Student: The target is a DUF960 domain-containing protein from Bacillus: MKIFNLYRQCYGTASIDKILPSIITKSIWDFFKTQIIMRSNTKSLLSYKHIFNLKLEDNYLVLNYQQENLDFEIRSKTNVIVDNLPMEQSIWIIDNGKSFIMMLPSDY

The starting antibody Fv, numbered sequentially along each of VH and VL, is: VH: EVQLQQSGAELARPGASVKLSCKASGYTFTYNEMQWVKQRPGQGLEWIGAINPNSGYTRYIQNFKGKATLTADKSSSTAYMQLSSLASEDSAVYYCARLEYWFPFPYFDYWGQGTSVTVSS VL: DIVMTQSPASLSMAIGEKVTIRCITSTDVLKALNWYQQKPGEPPKLLISEATKLQPGVPSRFSSSGYGTDFVFTIENMLSEDVADYYCLQLFDEPFTFGGGTKLEIK

A model of the two together, with the target as the first chain:
């Protein structure tokens, strides 16, 4: 049932904790949870893999989000001020059926 | 400054097709979905569909499937809507509107000025 | 499709009076509800996003409250420049749907 997905545990890999400040990982988690809520209502197919690419615009964090195998993406502006980002790379959230896990592609 | 400049009024005969344009400026065109909305004279607003201008991915409300075709041209920063098999009920003002995600919920922040389509016998 | 019930359909108010417009959704839309103002011959203008967030440059006499299925839009101290049509819009799930609109006039 779609509602039970909202209560699953959310973990980050050690690689994520090393590379990303907690304000950025919190922003990704908050955005992701909102997307799950909005899409849990039956019509939206939810991928097991959710892909985030981070950017800065005028020192504000911008999230580019897409689900694997779905042909769309969402660019979301945040109010989070960031001086710099780590080297550009994809950040994944993987749904393994029991938990949501934030990781680098190399952690998979 | 973000602007959405729509093409001029259209006068068409029943059964014809028209292609409306919406030229975007003041932002990176591929960063935001473009929405299309219909408003018949003296009536409310009806969402037609949307296009992701980066991927070309489209969605339509059911009663516009086969009626409307959305496209986008990245090189000119222009979104298009073609309306086919025009009938009197297609006479309306058509708006383009930009979808923005200012975390965590989306909204239509900028609208074009509207294009009037009149279908006359 | 999410059905939007907006009331009243029309409203005549005197300058300085309080305007109240309601929008009820058939399904929980969280805070994914916006309010638009449309003056004759103009496109809609976003006044309030995220159910309660007043857009920059919009006068503070405009406000909105609500969450989930029941939303209320308010104009304190109506001015003549507030004569317009008003619409709620849900952006929770496609197809995106508007309320039927409220025509606001001066009494």
């Amino acid at each position: 049932m779609k509602i039970f997905n909202l209560y699953r545990q959310c973990y980050g890999t050690a690689s994520i904790d090393k590379i990303l400040p907690s304000i950025i990982t919190k922003s990704i988690w908050d955005f992701f949870k909102t997307q799950i809520i909005m899409r849990s209502n039956t019509k939206s197919l939810l991928s097991y893999k959710h892909i985030f690419n981070l950017k800065l615009e005028d020192n504000y964090l911008v999230l580019n989000y897409q689900q694997e195998n779905l042909d769309f993406e969402i660019r979301s502006k945040t109010n989070v001020i960031v001086d710099n980002l780590p080297m550009e790379q994809s950040i994944w959230i993987i749904d393994n059926g029991k938990s949501f896990i934030m990781m680098l592609p190399s952690d998979y | 400054e973000v602007q959405l400049q729509q093409s001029g009024a259209e006068l068409a005969r029943p059964g014809a097709s028209v292609k409306l344009s919406c030229k975007a400026s003041g932002y990176t065109f591929t960063y935001n979905e473009m929405q299309w909305v219909k408003q018949r004279p003296g009536q409310g607003l009806e969402w037609i569909g949307a296009i992701n201008p980066n991927s070309g991915y489209t969605r339509y409300i059911q009663n516009f499937k086969g009626k409307a075709t959305l496209t986008a041209d990245k090189s000119s920063s222009t979104a298009y809507m073609q309306l086919s098999s025009l009938a009197s009920e297609d006479s309306a003002v058509y708006y383009c509107a930009r979808l923005e995600y200012w975390f965590p919920f989306p909204y239509f922040d900028y609208w074009g000025q509207g294009t009037s389509v009149t279908v006359s016998s | 499709d999410i059905v939007m019930t907006q009331s009243p359909a029309s409203l005549s108010m005197a300058i300085g009076e309080k305007v109240t417009i309601r929008c009820i959704t058939s399904t929980d839309v969280l805070k994914a509800l916006n309010w638009y103002q449309q003056k004759p011959g103009e496109p809609p203008k976003l006044l309030i996003s995220e159910a309660t967030k007043l857009q920059p440059g919009v006068p503070s006499r405009f406000s909105s409250s609500g969450y989930g299925t029941d939303f209320v839009f308010t104009i304190e101290n109506m001015l003549s420049e507030d004569v317009a049509d008003y619409y709620c819009l849900q952006l929770f799930d496609e197809p995106f749907t508007f309320g039927g609109g409220t025509k606001l006039e001066i009494k």

Tutor: Every structure and change in binding here is a computed prediction, not a measurement.

Student: What do aspartate in place of VH Asn32, leucine in place of VH Phe105 and leucine in place of VL Glu94 do to binding?

Tutor: Phe105 rests against target Thr34 and Met38, Asn32 grazes target Arg75, and Glu94 has no steady partner. The edits impair predicted binding. No reliable pose emerges, but leucine may cover that helix less well than a ring.

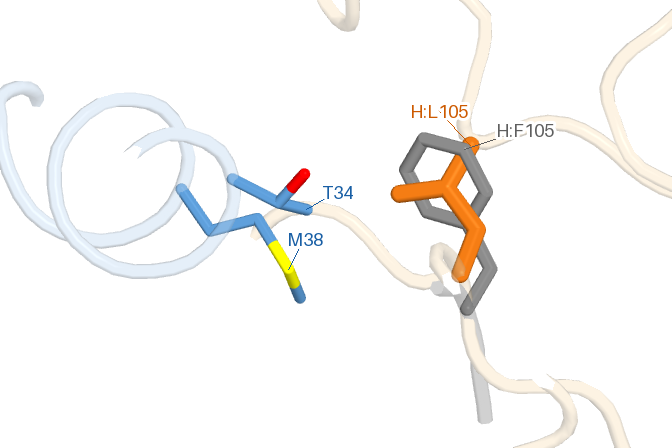
Leucine (orange) in place of VH Phe105 (gray), with target Thr34 and Met38 (blue). Here and below, any dashes link polar atoms that lie close in one sampled model; the discussion ignores those that don't recur across predictions.

Student: How does tryptophan in place of VH Tyr31, with proline in place of VH Phe103, compare with the start?

Tutor: Tyr31 touches target Arg75; Phe103 meets target Asp30, Phe31 and Thr78 and pairs backbones with Lys77. Predicted affinity falls short. The docking is uncertain, though proline, lacking an amide hydrogen, could disrupt that pairing.

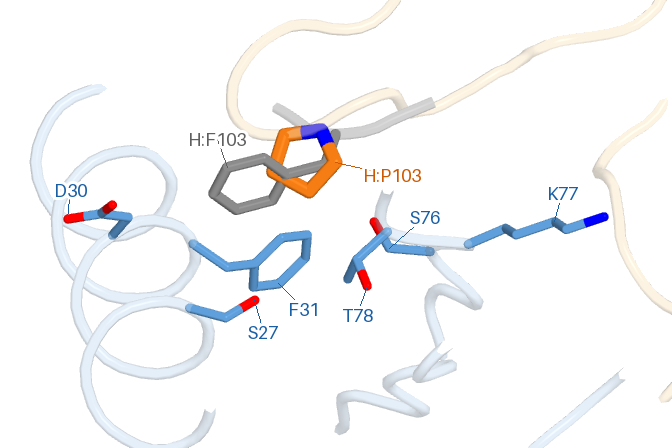
Proline in place of VH Phe103, with target Asp30, Phe31 and Lys77.

Student: Is binding tighter or looser with glutamate in place of VH Asn32, methionine in place of VH Tyr101 and tryptophan in place of VH Phe103?

Tutor: Asn32 skims target Arg75, Tyr101 lies on target Ile74 and Ser76, and both aromatic residues bond to target Lys77's backbone. Looser, as modelled. No clear pose results; perhaps this strand is selective about side-chain shape.

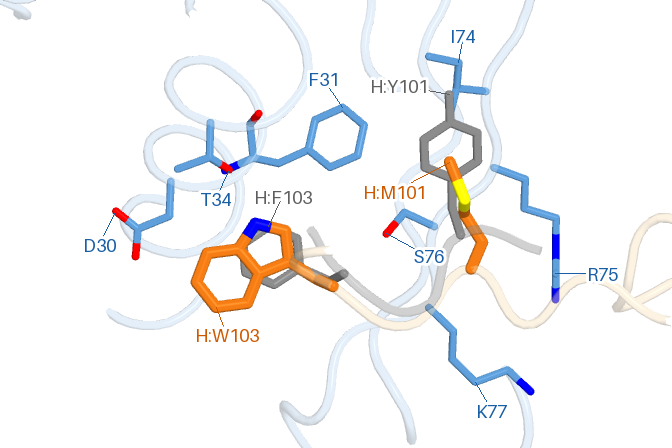
Tryptophan in place of VH Phe103 and methionine in place of VH Tyr101, with target Phe31, Ile74 and Lys77.

Student: Is phenylalanine in place of VH Tyr57, with tryptophan in place of VL Phe92, an upgrade?

Tutor: Tyr57 contacts target loop residues Asp71 and Phe72; Phe92 contacts target Met38 and Asn41. It is a predicted downgrade. Both positions stay aromatic, and without a dependable pose the cause is unclear.

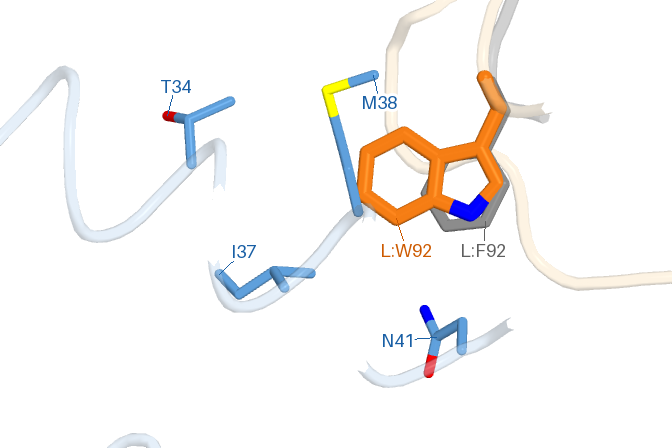
Tryptophan in place of VL Phe92, with target Met38 and Asn41.

Student: What about arginine in place of VH Tyr57, phenylalanine in place of VH Glu100 and phenylalanine in place of VL Leu30?

Tutor: Tyr57 sits on that same loop, Glu100 forms a salt bridge with target Lys77, and Leu30 touches target Ile37. Computed binding weakens. The new contacts are unresolved, but losing the charge pair plausibly contributes.

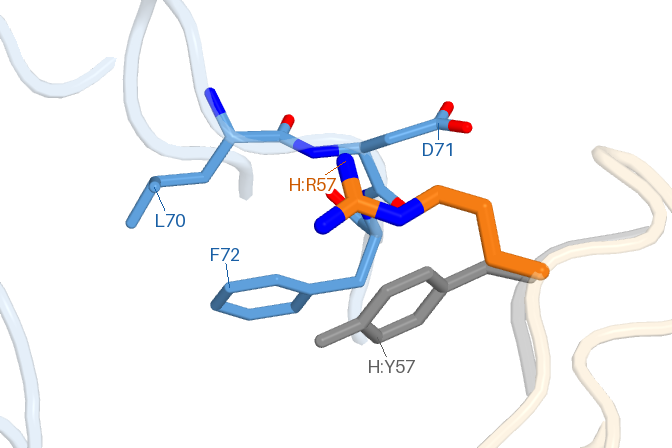
Arginine in place of VH Tyr57, overlaid on the earlier pose, with target Asp71 and Phe72.

Student: How does asparagine in place of VH Tyr101, with leucine in place of VH Phe105, compare?

Tutor: Tyr101 covers target Ile74 and Ser76, and Phe105 covers target Thr34 and Met38. The candidate trails the start in predicted affinity. It finds no convincing pose, possibly because smaller side chains leave nonpolar surface uncovered.

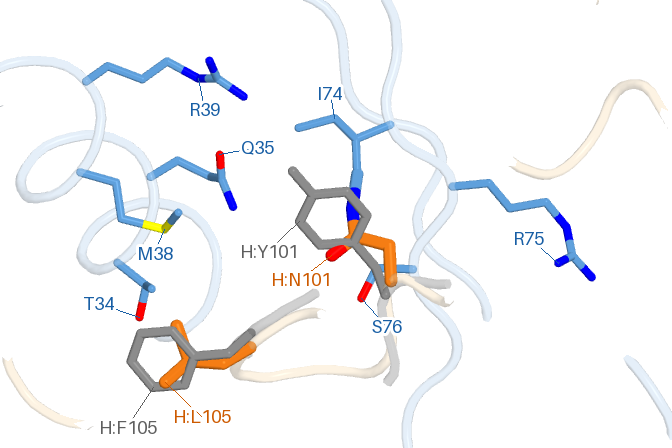
Asparagine in place of VH Tyr101 and leucine in place of VH Phe105, with target Met38 and Ile74.

Student: Tighter or looser with valine in place of VH Ser55, isoleucine in place of VH Tyr57 and proline in place of VL Leu91?

Tutor: Ser55 brushes target Asp71, Tyr57 lies against Asp71 and Phe72, and Leu91 grazes target Met38. Tighter, by prediction, so this becomes the current lead. Val55 brushes target Glu73, Ile57 keeps Asp71, and Pro91 has no steady contact. VH Asn52 gains a hydrogen bond to Glu73, and VL Phe92 reaches target Thr42, so the benefit may be indirect.

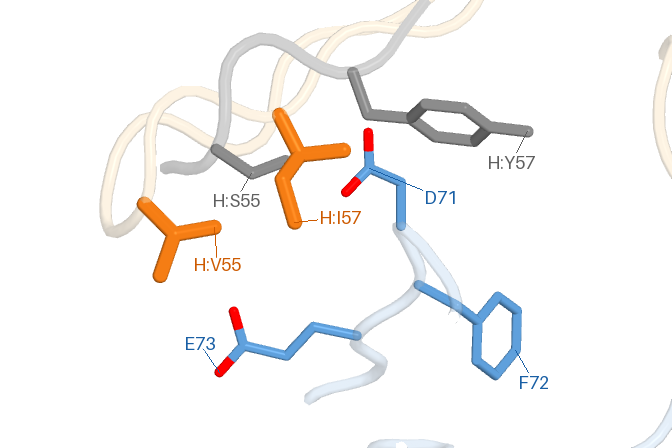
Isoleucine in place of VH Tyr57 and valine in place of VH Ser55, with target Asp71, Phe72 and Glu73.

Student: Is tryptophan in place of VH Glu100, with glutamine in place of VH Phe103, an upgrade on that lead?

Tutor: Glu100 pairs with target Lys77, while Phe103 nestles against target Asp30, Phe31 and Thr34. No, it is a large predicted downgrade. The pose is uncertain; removing both a salt bridge and aromatic packing is the likely cost.

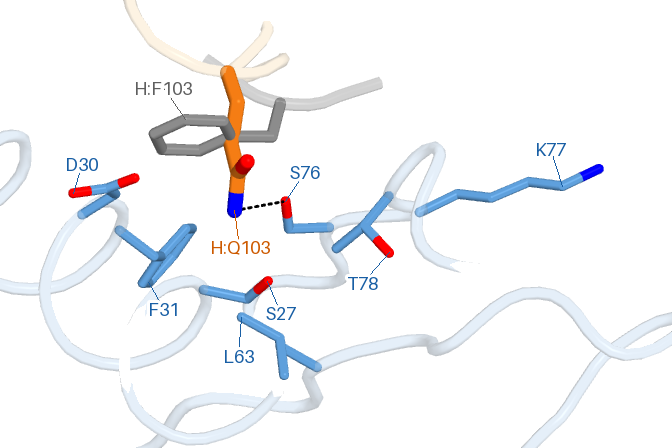
Glutamine in place of VH Phe103, with target Asp30, Phe31 and Lys77.

Student: What do alanine in place of VH Pro104 and valine in place of VL Asp28 do?

Tutor: The originals only skim target Thr34 and Asn41, respectively. Modelled binding suffers greatly. No trustworthy pose remains, and such light contacts do not explain why, although proline may hold CDR-H3 in shape.

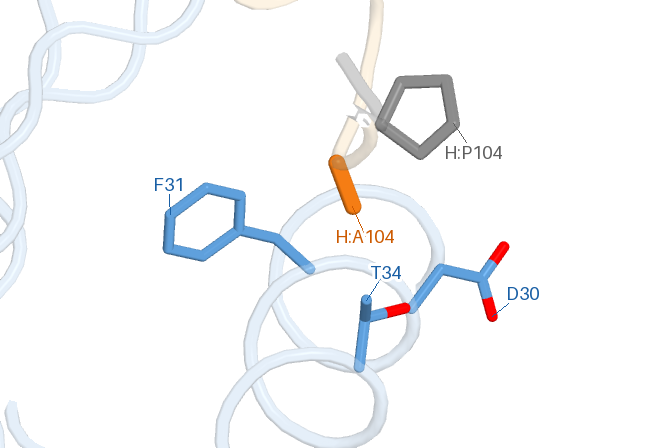
Alanine in place of VH Pro104, with target Asp30, Phe31 and Thr34.

Student: How does glycine in place of VH Tyr31, with asparagine in place of VL Leu30, compare?

Tutor: Tyr31 leans on target Glu57 and Arg75, and Leu30 on target Ile37. Expected affinity falls far below the current lead's. Placement is unreliable, but glycine has no side chain to pack, and polar asparagine probably suits isoleucine poorly.

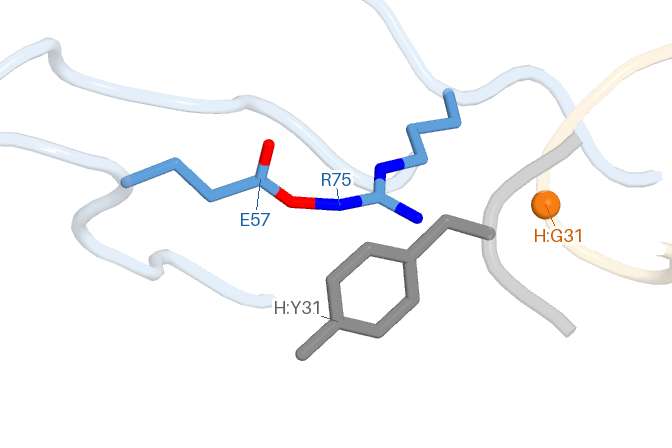
Glycine in place of VH Tyr31, with target Glu57 and Arg75.

Student: Tighter or looser with serine in place of each of VH Glu100, VH Trp102 and VL Asp93?

Tutor: Glu100 and Asp93 form salt bridges with target Lys77 and Arg39, respectively, and Trp102 spans target Tyr60 and Lys77 through Asn79. Much looser, in the prediction. The complex is poorly defined; serine presumably replaces neither the charges nor the broad ring.

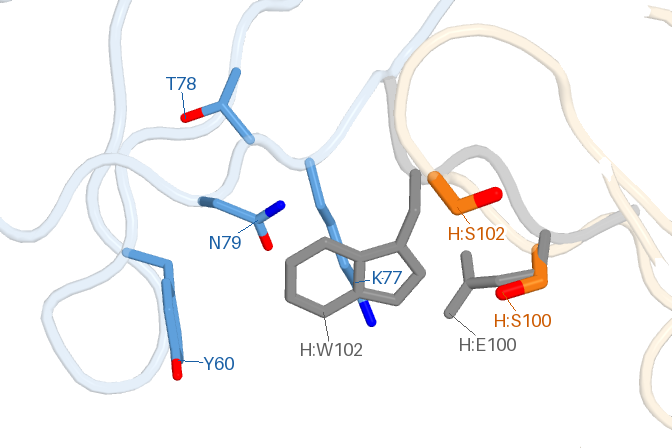
Serine in place of VH Trp102 and VH Glu100, overlaid on the earlier pose, with target Tyr60 and Lys77.

Student: Is serine in place of VH Trp102, with methionine in place of VH Phe108, an upgrade?

Tutor: Trp102 covers that same patch, whereas Phe108 has no lasting target contact. It is a steep computed downgrade. No firm pose emerges. Losing tryptophan seems the likelier cause, though Phe108 could support the loop.

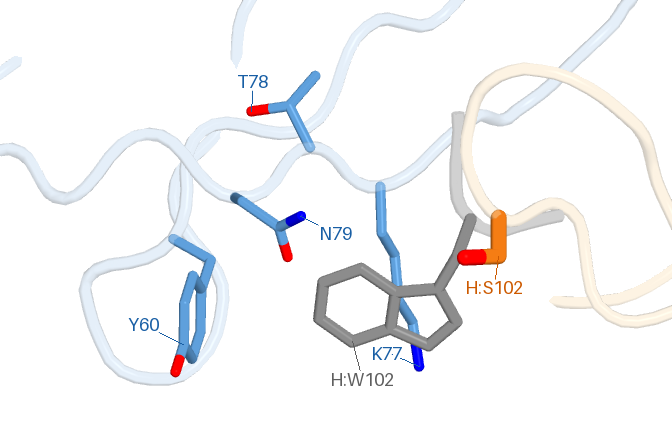
Serine in place of VH Trp102, overlaid on the earlier pose, with target Tyr60, Lys77 and Asn79.

Student: And valine in place of VH Ile57, with glycine in place of VL Pro95?

Tutor: Ile57 touches target Asp71; Pro95 has no steady partner. Predicted binding improves greatly, making this the current lead. Val57 keeps Asp71 and Gly95 stays uninvolved, but VH Asn54 gains a hydrogen bond to target Glu73, and VL Glu94 a salt bridge to target Arg39. Glycine may let CDR-L3 settle differently, though neither edit is tested alone.

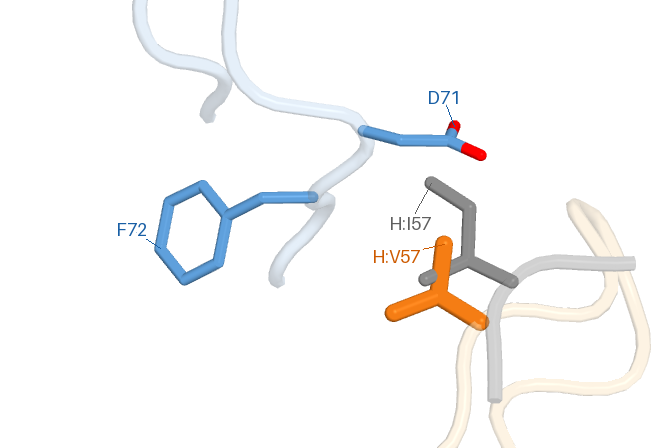
Valine in place of VH Ile57, with target Asp71 and Phe72.

Student: How does lysine in place of VH Tyr31, with tyrosine in place of VH Val57, compare?

Tutor: Tyr31 rests on target Arg75, and Val57 on target Asp71. The candidate outperforms the current lead in predicted affinity and replaces it. Lys31 forms a salt bridge with target Glu57 and a backbone hydrogen bond to Arg75, despite that arginine's like charge. Tyr57 regains target Phe72, and VL Asp93 takes over target Arg39 from VL Glu94. Both charge pairing and restored ring packing could help.

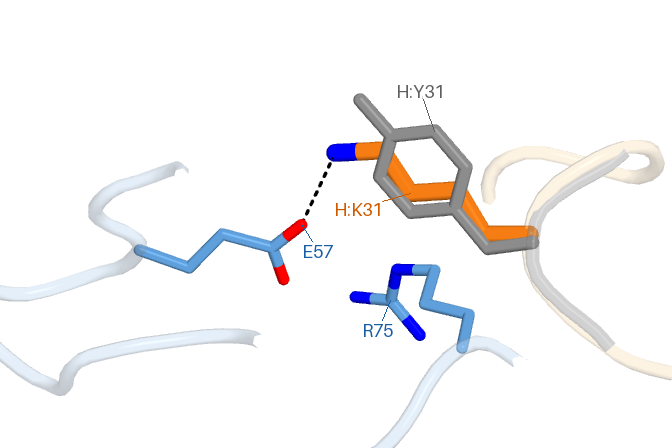
Lysine in place of VH Tyr31, with target Glu57 and Arg75.

Student: Tighter or looser with aspartate in place of VH Asn52, arginine in place of VH Tyr101 and arginine in place of VL Glu94?

Tutor: Asn52 hydrogen-bonds to target Glu73, Tyr101 covers target Ile74 and Ser76, and Glu94 grazes target Arg39 and Phe72. Far looser, as computed. Arg101 keeps the strand contacts and Arg94 meets Phe72, but Asp52 puts negative charge beside Glu73. The pose shifts and VH Lys31 loses its salt bridge, perhaps partly through that repulsion.

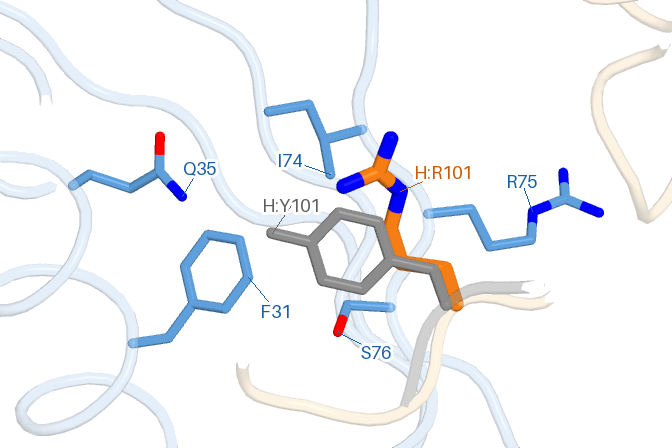
Arginine in place of VH Tyr101, with target Ile74, Arg75 and Ser76.

Student: Is arginine in place of both VH Asn52 and VH Tyr101 an upgrade?

Tutor: Asn52 bonds to target Glu73's side chain and backbone, and Tyr101 lines the adjoining strand. No, a major predicted downgrade. Arg52 touches Glu73 but bonds only to its backbone, while Arg101 retains tyrosine's partners. Elsewhere, VH Phe105 loses target Met38 and VL Asp93 its salt bridge, suggesting that the long cations disturb the wider fit.

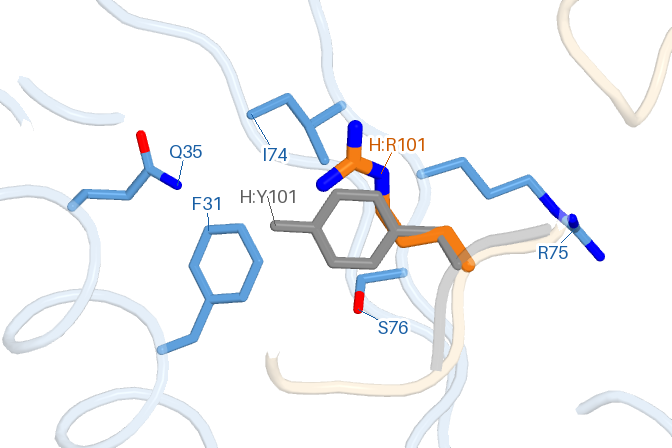
Arginine in place of VH Tyr101, with target Phe31, Gln35 and Ile74.

Student: What do asparagine in place of VH Val55 and leucine in place of VL Phe92 do?

Tutor: Val55 sits against target Glu73, and Phe92 against target Met38, Asn41 and Thr42. They impair modelled binding. Asn55 bonds to Glu73, but VH Asn52 and Asn54 stop doing so, and Leu92 reaches only Met38. Either loss could matter.

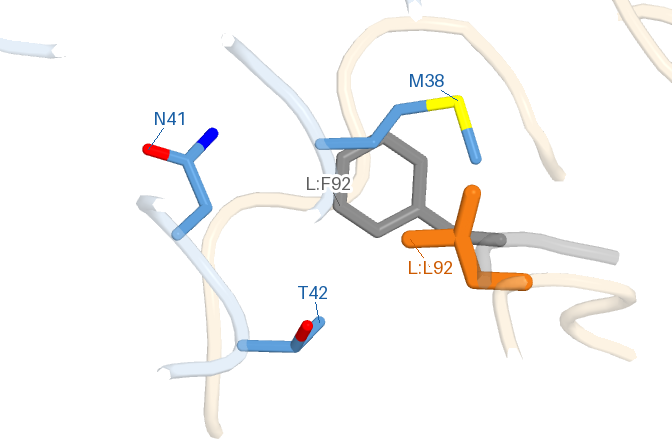
Leucine in place of VL Phe92, with target Met38, Asn41 and Thr42.

Student: How does aspartate in place of VH Tyr101, with serine in place of VL Asp93, compare?

Tutor: Tyr101 lies on target Ile74 and Ser76; Asp93 pairs with target Arg39 and hydrogen-bonds to Thr42 and Ser44. Predicted affinity falls far short. Asp101 gains a salt bridge to target Arg75 but leaves Ile74, and Ser93 merely brushes the helix. The new bridge apparently cannot repay those losses.

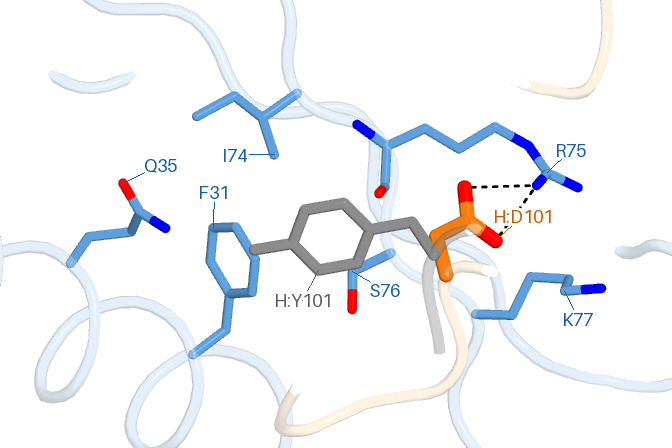
Aspartate in place of VH Tyr101, with target Ile74, Arg75 and Lys77.

Student: Which design comes out best?

Tutor: The one with lysine in place of VH Tyr31, valine in place of VH Ser55, proline in place of VL Leu91 and glycine in place of VL Pro95, with VH Tyr57 restored. Its interface is confidently modelled, and it is predicted to bind far better than the start: VH: EVQLQQSGAELARPGASVKLSCKASGYTFTKNEMQWVKQRPGQGLEWIGAINPNVGYTRYIQNFKGKATLTADKSSSTAYMQLSSLASEDSAVYYCARLEYWFPFPYFDYWGQGTSVTVSS VL: DIVMTQSPASLSMAIGEKVTIRCITSTDVLKALNWYQQKPGEPPKLLISEATKLQPGVPSRFSSSGYGTDFVFTIENMLSEDVADYYCLQPFDEGFTFGGGTKLEIK

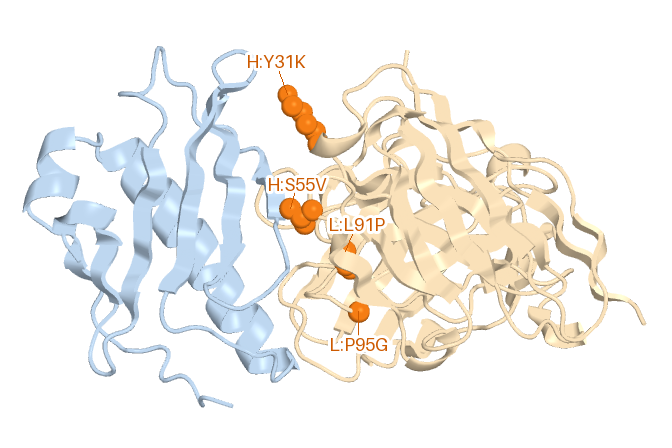
The final complex, target pale blue and binder pale orange, with side chains that differ from the start as orange spheres.

Student: What does this target want from a binder?

Tutor: Edits come in groups, so individual preferences are inferred. The predictions favor an aromatic CDR-H3: VH Tyr101 and Phe103 pairing backbones with target Lys77, VH Trp102 beside target Tyr60, and VH Phe105 on the helix at target Met38. VL Phe92 and Leu30 extend that nonpolar cover.

Around this core, they favor acids at VH 100 and VL 93 for target Lys77 and Arg39, lysine at VH 31 for target Glu57, and neutral hydrogen-bond donors at VH 52 and 54 for target Glu73. VH 57 appears more tolerant, with tyrosine, isoleucine and valine all occurring in leads. The predictions argue against shrinking the core rings, putting charge at VH 52 or 101, removing those acids or, more tentatively, replacing VH Pro104.